# Redesigning a minibinder against a PilZ domain-containing protein

The target is a PilZ domain-containing protein.

Target sequence: MHIGQDTQQRDDRRAHRKSVESTEPVINVITGLSMGHIGNMSRTGVMLIGATRPDSNAIYQIILPLPLKNGTTLNIEVGVQEQWHDQAASTDQYWVGYRIVAISDEDHARLQNWLELPE

Starting binder sequence: MPNFTPEEREILIDLAIPIYEELQRKGSGKDVEIVRGLIEVLKEDPGVFVTSVLQHVEFYKRRLNQ

Folding the sequences together gives this model.
Amino acid sequence: MHIGQDTQQRDDRRAHRKSVESTEPVINVITGLSMGHIGNMSRTGVMLIGATRPDSNAIYQIILPLPLKNGTTLNIEVGVQEQWHDQAASTDQYWVGYRIVAISDEDHARLQNWLELPE
Amino acid sequence: MPNFTPEEREILIDLAIPIYEELQRKGSGKDVEIVRGLIEVLKEDPGVFVTSVLQHVEFYKRRLNQ
């Protein structure tokens, strides 16, 4: 039995971001347009990479395409708020950090399960 | 980028509440959960981008009319 190291509130597990290699587009539900693709995710946030500069502190509703090992995609819907953005080393890409501010109970469970799958 | 005044925030909350109540009456569970999260952001972040909030309110108003 591991004590204090294994399951409790380890910052590494809570803060750990799962990298996403897929370039499936993240779709803005309201506009139907791409907001880029997922760079990484955690339980409370997602980083997107794309050509669109977001508005600071703006709220977006998006469909996140979570890749599965069988080649299919688990789509979840979330409300997010822009926390930061930066222009990547090239001048035509933005990295954007979002906080997840809204998610259904169903999609929340799907996200938790997905985060626990092996990469 | 425009920020909320206290008055504008109150107006946005007042616009969202009837939509939330109608969603509960019509039984759209996911939309209720999303709108609840948006209301929480309005309550805790005075810097939220007003235009994005208005777009979400209008979006949900349309979904209720379908």

All structures and changes in binding described here are computational predictions, not laboratory observations.

## Round 1: E44I

What happens when the binder's Glu44, in helix 2, becomes isoleucine?

Result: The variant badly underperforms the starting design in silico. Glu44 has no lasting contact with the target, and the variant cannot be placed reliably, so contacts do not explain the loss. A hydrophobic, β-branched residue may suit this end of the helix poorly. The starting design remains the incumbent, the design to beat.

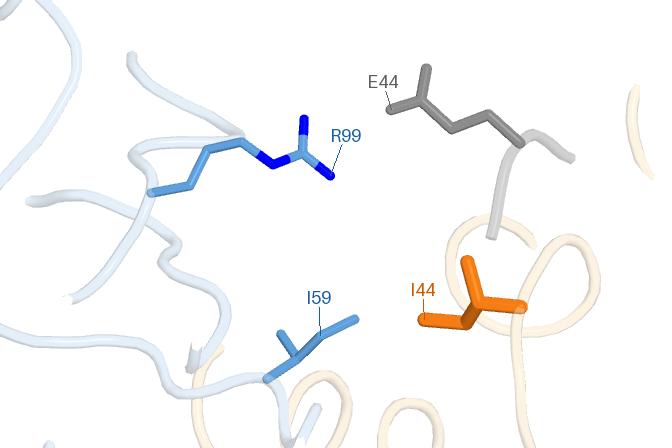
E44I laid onto the earlier pose, with the old side chain gray, the new one orange and target Ile59 and Arg99 blue. In every panel, a dashed line is a polar contact in that particular model; a bond that most other predictions lack is treated as absent in the text.

## Round 2: E44K and D45L

How does the binder fare with lysine at 44 and leucine at the adjoining loop position, 45?

Result: The calculation strongly disfavors the pair, and neither swap is kept. Binder Asp45 hydrogen-bonds to target Gln81, which a leucine side chain cannot do, and E44K reverses a charge. Either could matter, but the variant has no trustworthy bound structure to inspect.

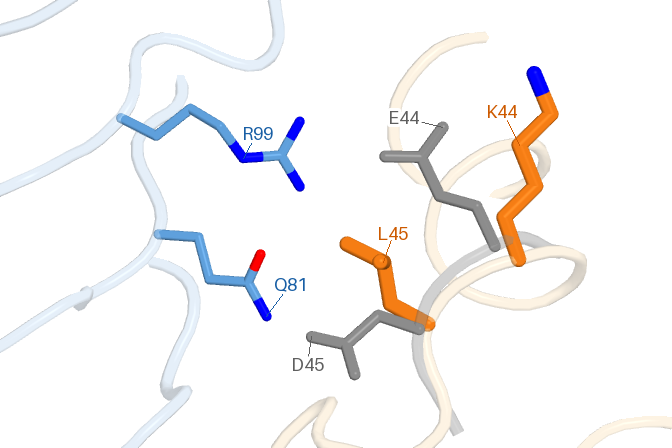
E44K and D45L laid onto the earlier pose, with target Gln81 and Arg99.

## Round 3: G27H and V41N

What follows from histidine at the binder's loop position 27 and asparagine at 41 in helix 2?

Result: The pair is predicted to boost binding, and this variant becomes the incumbent. Like the valine it replaces, Asn41 rests against target Val101, but its amide also hydrogen-bonds to target Gln81 and Arg99. Elsewhere, binder Ile34 gains contact with target Ile103, while binder His56 loses its packing against target Gln61. Position 27 stays off the target, so Asn41 is the likelier contributor, though it is not tested alone.

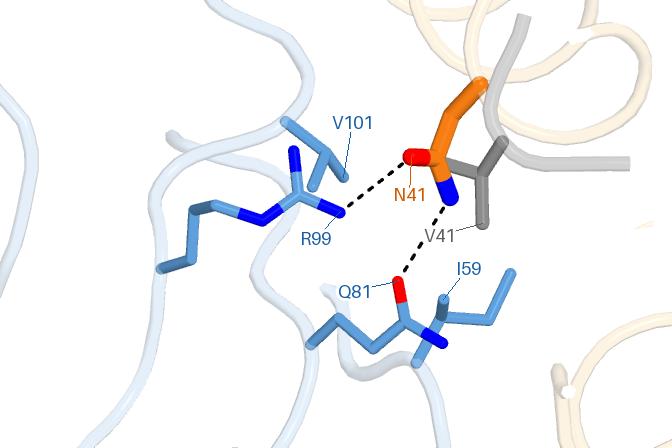
V41N with target Ile59, Gln81, Arg99 and Val101.

## Round 4: V48I and F49Y

What is the effect of slightly enlarging two neighboring residues in the binder loop between helices 2 and 3?

Result: Predicted binding diminishes sharply, so the incumbent stands. Ile48 meets target Ile59 more fully than valine does. However, Tyr49 keeps only the contact with target Ala58, giving up Phe49's packing against target Asp55 and its backbone hydrogen bond with target Asn57. The added bulk may unseat the loop.

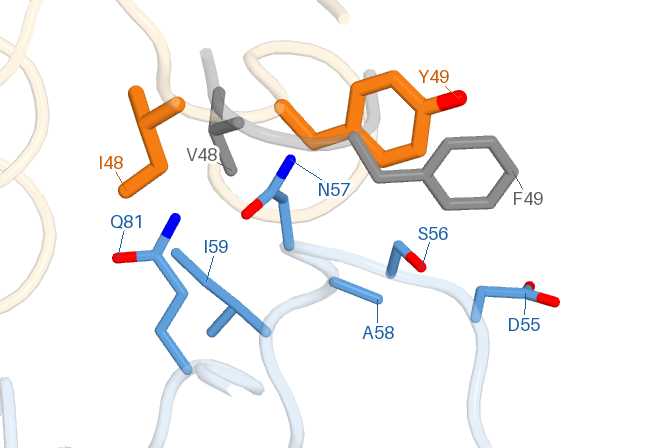
V48I and F49Y with target Asp55, Asn57, Ala58 and Ile59.

## Round 5: E33D and V53I

Suppose the binder's Glu33 in helix 2 is shortened and its Val53 in helix 3 enlarged. What changes?

Result: This variant underperforms by a wide margin in silico and is dropped. Asp33 still touches target Ser104 and sits near the like charge of target Asp105, but lacks glutamate's hydrogen bond to that residue's backbone, plausibly for want of reach. Ile53 loses valine's contact with target Ile59, and binder Asn41 and Asp45 both let go of target Gln81.

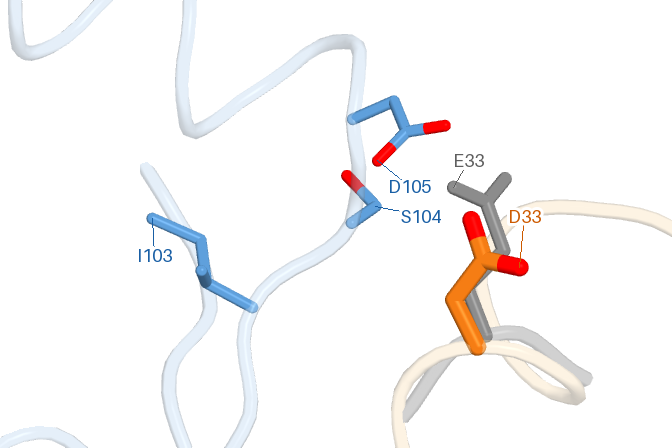
E33D with target Ile103, Ser104 and Asp105.

## Round 6: F49N and Y60F

How do asparagine at the binder's loop position 49 and phenylalanine at 60 in helix 3 compare with the incumbent?

Result: The calculation favors them, and both carry forward. Asn49 gives up contact with target Asp55 but keeps target Ala58 and the backbone hydrogen bond with target Asn57. Set beside round 4, this suggests that the backbone bond matters more than an aromatic ring. Binder Tyr60 only grazes target Gln61 in the incumbent, whereas Phe60 settles against it, and binder Val48 now meets target Ile59. The credit cannot be divided between the swaps.

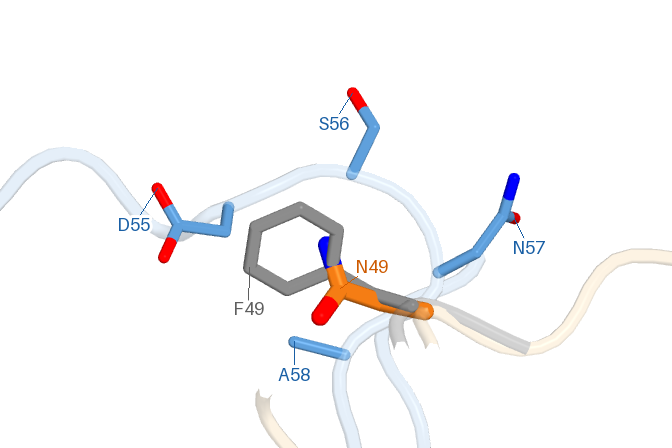
F49N with target Asp55, Ser56, Asn57 and Ala58.

## Round 7: E33Y

What if the only swap replaces binder Glu33 with an uncharged tyrosine?

Result: Binding is predicted to diminish greatly, so Glu33 stays. Tyrosine still lies against target Ser104 and Asp105 and even hydrogen-bonds to the latter, but the bond to the Asp105 backbone is gone. That bond appears to be worth more than relief from having two acids close together.

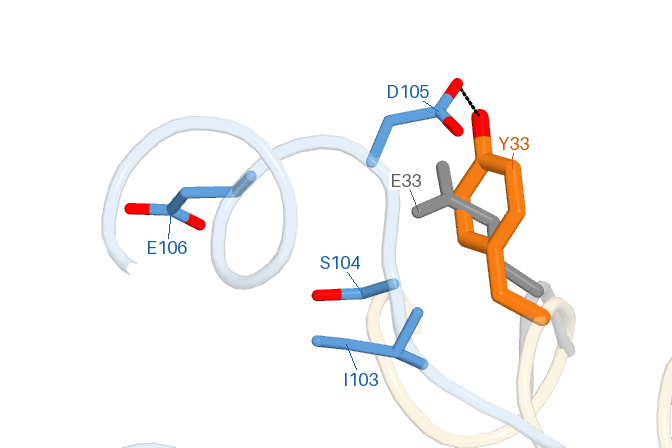
E33Y with target Ser104, Asp105 and Glu106.

## Round 8: K30F and R63K

What comes of phenylalanine at 30 in the binder's helix 2, together with lysine at 63 in helix 3?

Result: The pair is heavily disfavored by the calculation and set aside. Binder Lys30 forms salt bridges with target Glu106 and Asp107, whereas Phe30 merely brushes target Gln61 and Glu77. Lys63, though still positive, does not maintain arginine's salt bridge to target Glu77. Lost charge pairing at both sites is a likely cause.

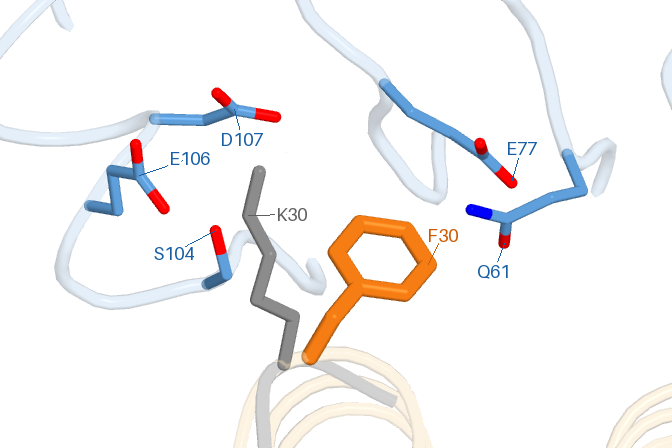
K30F with target Gln61, Glu77, Glu106 and Asp107.

## Round 9: L38W and H56F

How does the binder respond to tryptophan at 38 in helix 2 and phenylalanine at 56 in helix 3?

Result: It underperforms severely in silico, leaving the incumbent in place. Trp38 touches target Ala102 just as leucine does, so its bulk finds no new partner. Binder His56 nestles among target Ile30, Ile59, Tyr60 and Gln61 and hydrogen-bonds to Gln61, while Phe56 retains only Ile59. This site may need a ring with a polar group.

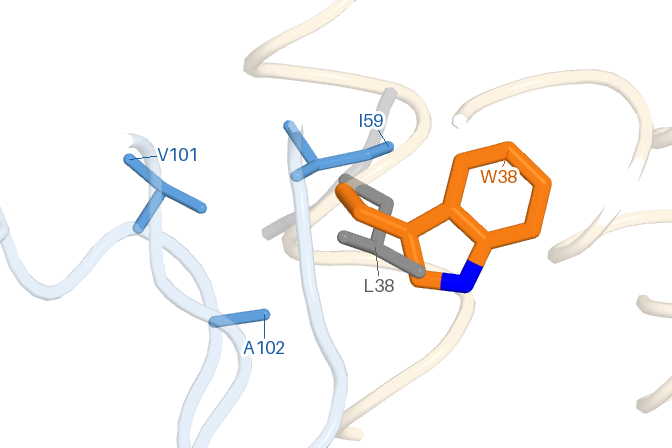
L38W with target Ile59, Val101 and Ala102.

## Round 10: E33N and R63S

What happens when binder Glu33 and Arg63 give way to smaller, neutral polar residues?

Result: The swaps greatly diminish predicted binding and are discarded. Asn33 touches target Ser104 but misses the backbone of target Asp105, and Ser63 cannot replace the salt bridge to target Glu77. Binder His56 and Phe60 also lose packing, which hints that the long charged side chains help seat the helices.

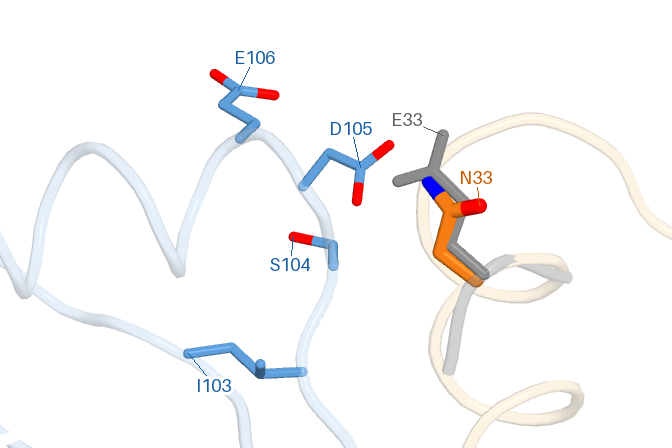
E33N with target Ser104, Asp105 and Glu106.

## Round 11: L38M and F60E

Where does the binder stand with methionine at 38 in helix 2 and glutamate at 60 in helix 3?

Result: It roughly ties in silico, and the incumbent is retained. Flexible Met38 trades leucine's contact with target Ala102 for target Ile59 and Gly79, while Glu60 scarcely reaches target Gln61, the partner of Phe60. Both positions may be tolerant, or a gain at one may offset a loss at the other.

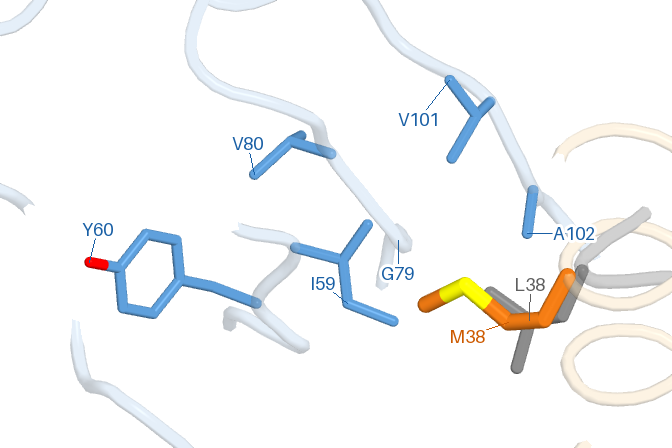
L38M with target Ile59, Gly79 and Ala102.

## Round 12: E33R and G37D

What does helix 2 of the binder do with arginine at 33 and aspartate a turn later, at 37?

Result: The calculation strongly disfavors this variant, and it goes no further. Arg33 makes a salt bridge with target Asp105, but forfeits the backbone hydrogen bond and the contact with target Ser104. Asp37 meets target Ala102 and bonds to the backbone of target Ile103, where glycine hardly engages. The new contacts may not repay the loss of Glu33, or aspartate may be costly to fit at 37.

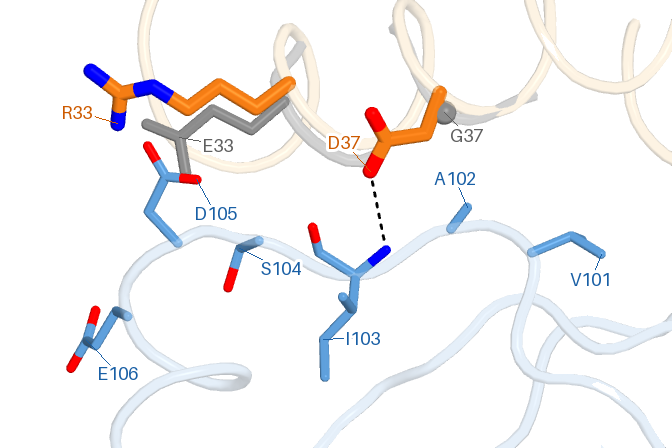
E33R and G37D with target Ala102, Ile103, Ser104 and Asp105.

## Round 13: E33M and S52R

What is the outcome of methionine at binder position 33, paired with arginine at 52 in helix 3?

Result: A steep fall in binding is predicted, and neither swap survives. Met33 preserves the packing against target Ser104 and Asp105 without the hydrogen bond. Small Ser52 fits against target Ala58 and Ile59 and bonds to the Ile59 backbone, all of which Arg52 exchanges for a salt bridge with target Asp55. Again, a new charge pair seems a poor substitute for bonds to the target's backbone.

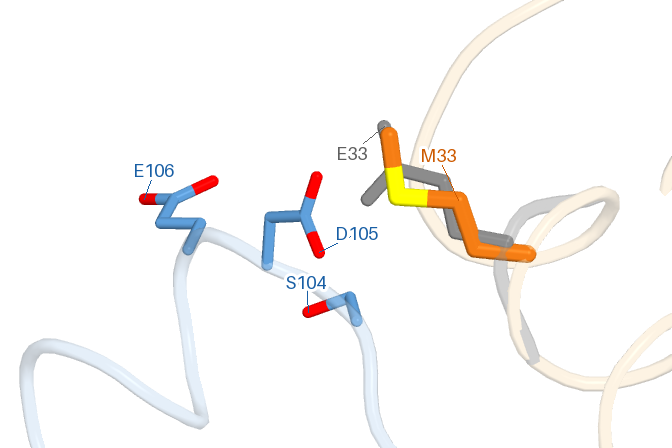
E33M with target Ser104, Asp105 and Glu106.

## Round 14: P18A

What happens when Pro18, in the binder's helix 1, becomes alanine?

Result: The variant outperforms the incumbent in silico and takes its place. Neither residue holds a contact with the target, so the interface offers no explanation. Proline lacks the amide hydrogen used in helical hydrogen bonds, and alanine may simply support the fold better.

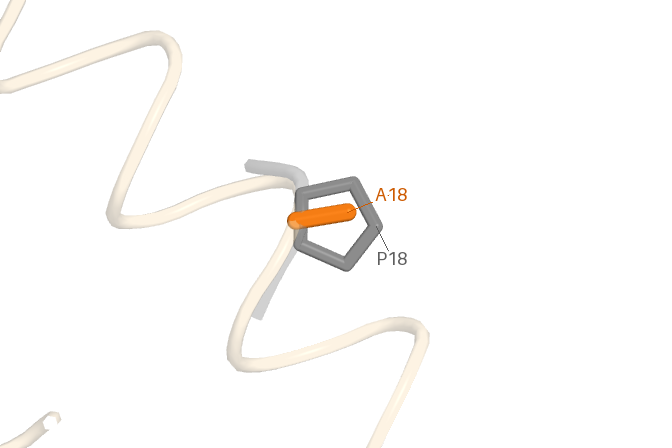
P18A, with no target residue near enough to be drawn.

## Round 15: H56Y

How does tyrosine compare with histidine at position 56 of the binder's helix 3?

Result: Predicted binding is about unchanged, and His56 stays. Tyr56 keeps the contacts with target Ile30, Ile59, Tyr60 and Gln61, including the Gln61 hydrogen bond, and adds a bond to the backbone of target Tyr60. Meanwhile, binder Ile34 loses touch with target Glu77 and Ser104. The tie fits the idea that either polar ring can serve here.

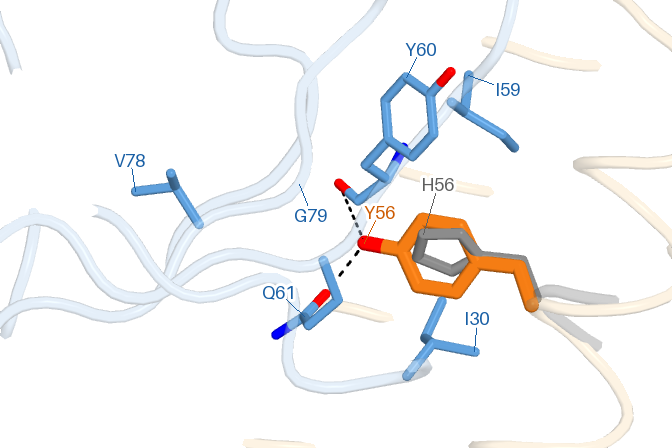
H56Y with target Ile30, Ile59, Tyr60 and Gln61.

## Round 16: V48I and R63Q

What if isoleucine at the binder's loop position 48 is combined with glutamine at 63 in helix 3?

Result: The combination falls far short of the incumbent in silico and is not adopted. Ile48 keeps target Ile59 and adds target Gln81, but neutral Gln63 loses the salt bridge to target Glu77. Every replacement of Arg63 breaks that bridge and accompanies a large predicted loss, which suggests it matters, although another swap is always present.

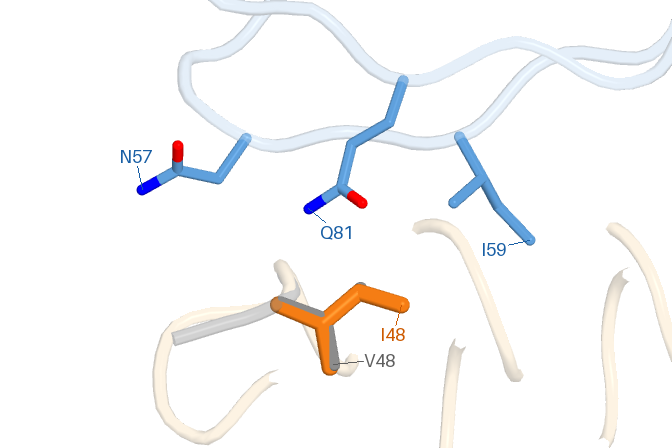
V48I with target Asn57, Ile59 and Gln81.

## Round 17: K30L and S52I

How does the binder fare when Lys30 in helix 2 and Ser52 in helix 3 both turn hydrophobic?

Result: The calculation disfavors the change by a large margin, and the incumbent holds. No dependable bound arrangement emerges, so any explanation rests on chemistry. Leucine cannot reproduce the salt bridge from Lys30 to target Glu106, and isoleucine lacks the hydroxyl that Ser52 offers the backbone of target Ile59.

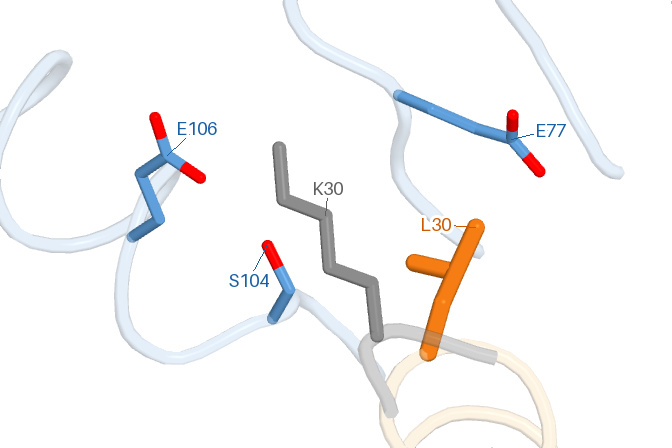
K30L laid onto the earlier pose, with target Glu77, Ser104 and Glu106.

## Round 18: G37Y and V48A

What follows when binder Gly37 in helix 2 grows to tyrosine and the loop's Val48 shrinks to alanine?

Result: The swaps are predicted to diminish binding markedly, and both are rejected. Tyr37 reaches target Ile59, Gln81 and Val101 and hydrogen-bonds to target Gln81 and Arg99, while Ala48 loses valine's hold on Ile59. The binder shifts, its Lys30 pairing with target Glu77 and its Glu33 leaving target Ser104 and the Asp105 backbone. The large ring may win its contacts by displacing more useful ones.

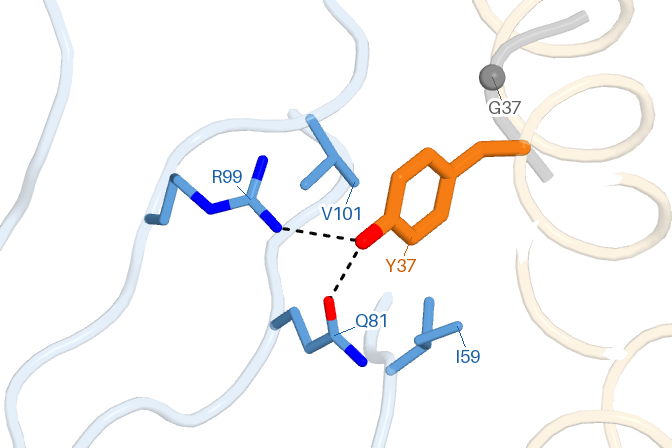
G37Y with the old binder laid onto the new pose, showing target Ile59, Gln81, Arg99 and Val101.

## The final design: P18A, G27H, V41N, F49N and Y60F

The incumbent from round 14 is the best design overall, and it far outperforms the starting binder in silico.

Final binder sequence: MPNFTPEEREILIDLAIAIYEELQRKHSGKDVEIVRGLIENLKEDPGVNVTSVLQHVEFFKRRLNQ

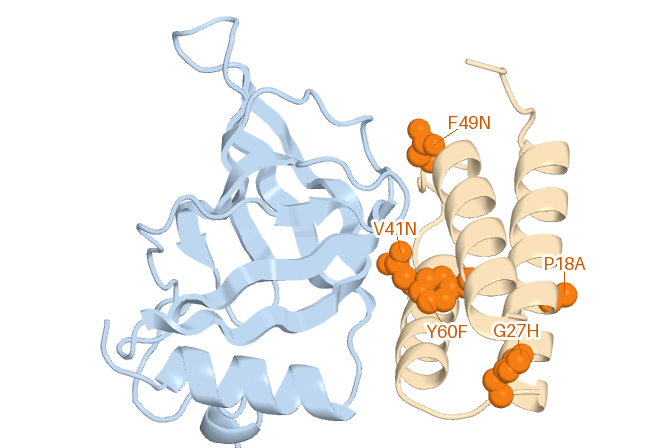
The final complex, with the target pale blue, the binder pale orange and side chains that differ from the start as orange spheres.

## What this target wants from a binder

On the binder's helix 2, the predictions favor lysine at 30 to pair with target Glu106, glutamate at 33 to reach the backbone of target Asp105, and asparagine at 41 to bond with target Gln81 and Arg99. Binder Ile34 and Leu38 supply hydrophobic packing between them. In the following loop, the favored design has Asp45 bonded to target Gln81, Val48 against target Ile59, and the backbones of Gly47 and Asn49 bonded to target Asn57.

On helix 3, they favor a small hydroxyl at 52, a polar ring at 56 and arginine at 63 opposite target Glu77. Binder Phe59 covers target Val29 and Ile30, while binder position 60 looks more forgiving. Away from the interface, alanine is preferred to proline at 18.

The predictions argue against replacing binder Glu33, even to remove a like-charge pairing. Less certainly, since most swaps come in pairs, they also warn against bulk at 37 or 52, removing the acids at 44 and 45, and trading hydrogen bonds to the target's backbone for new side-chain contacts.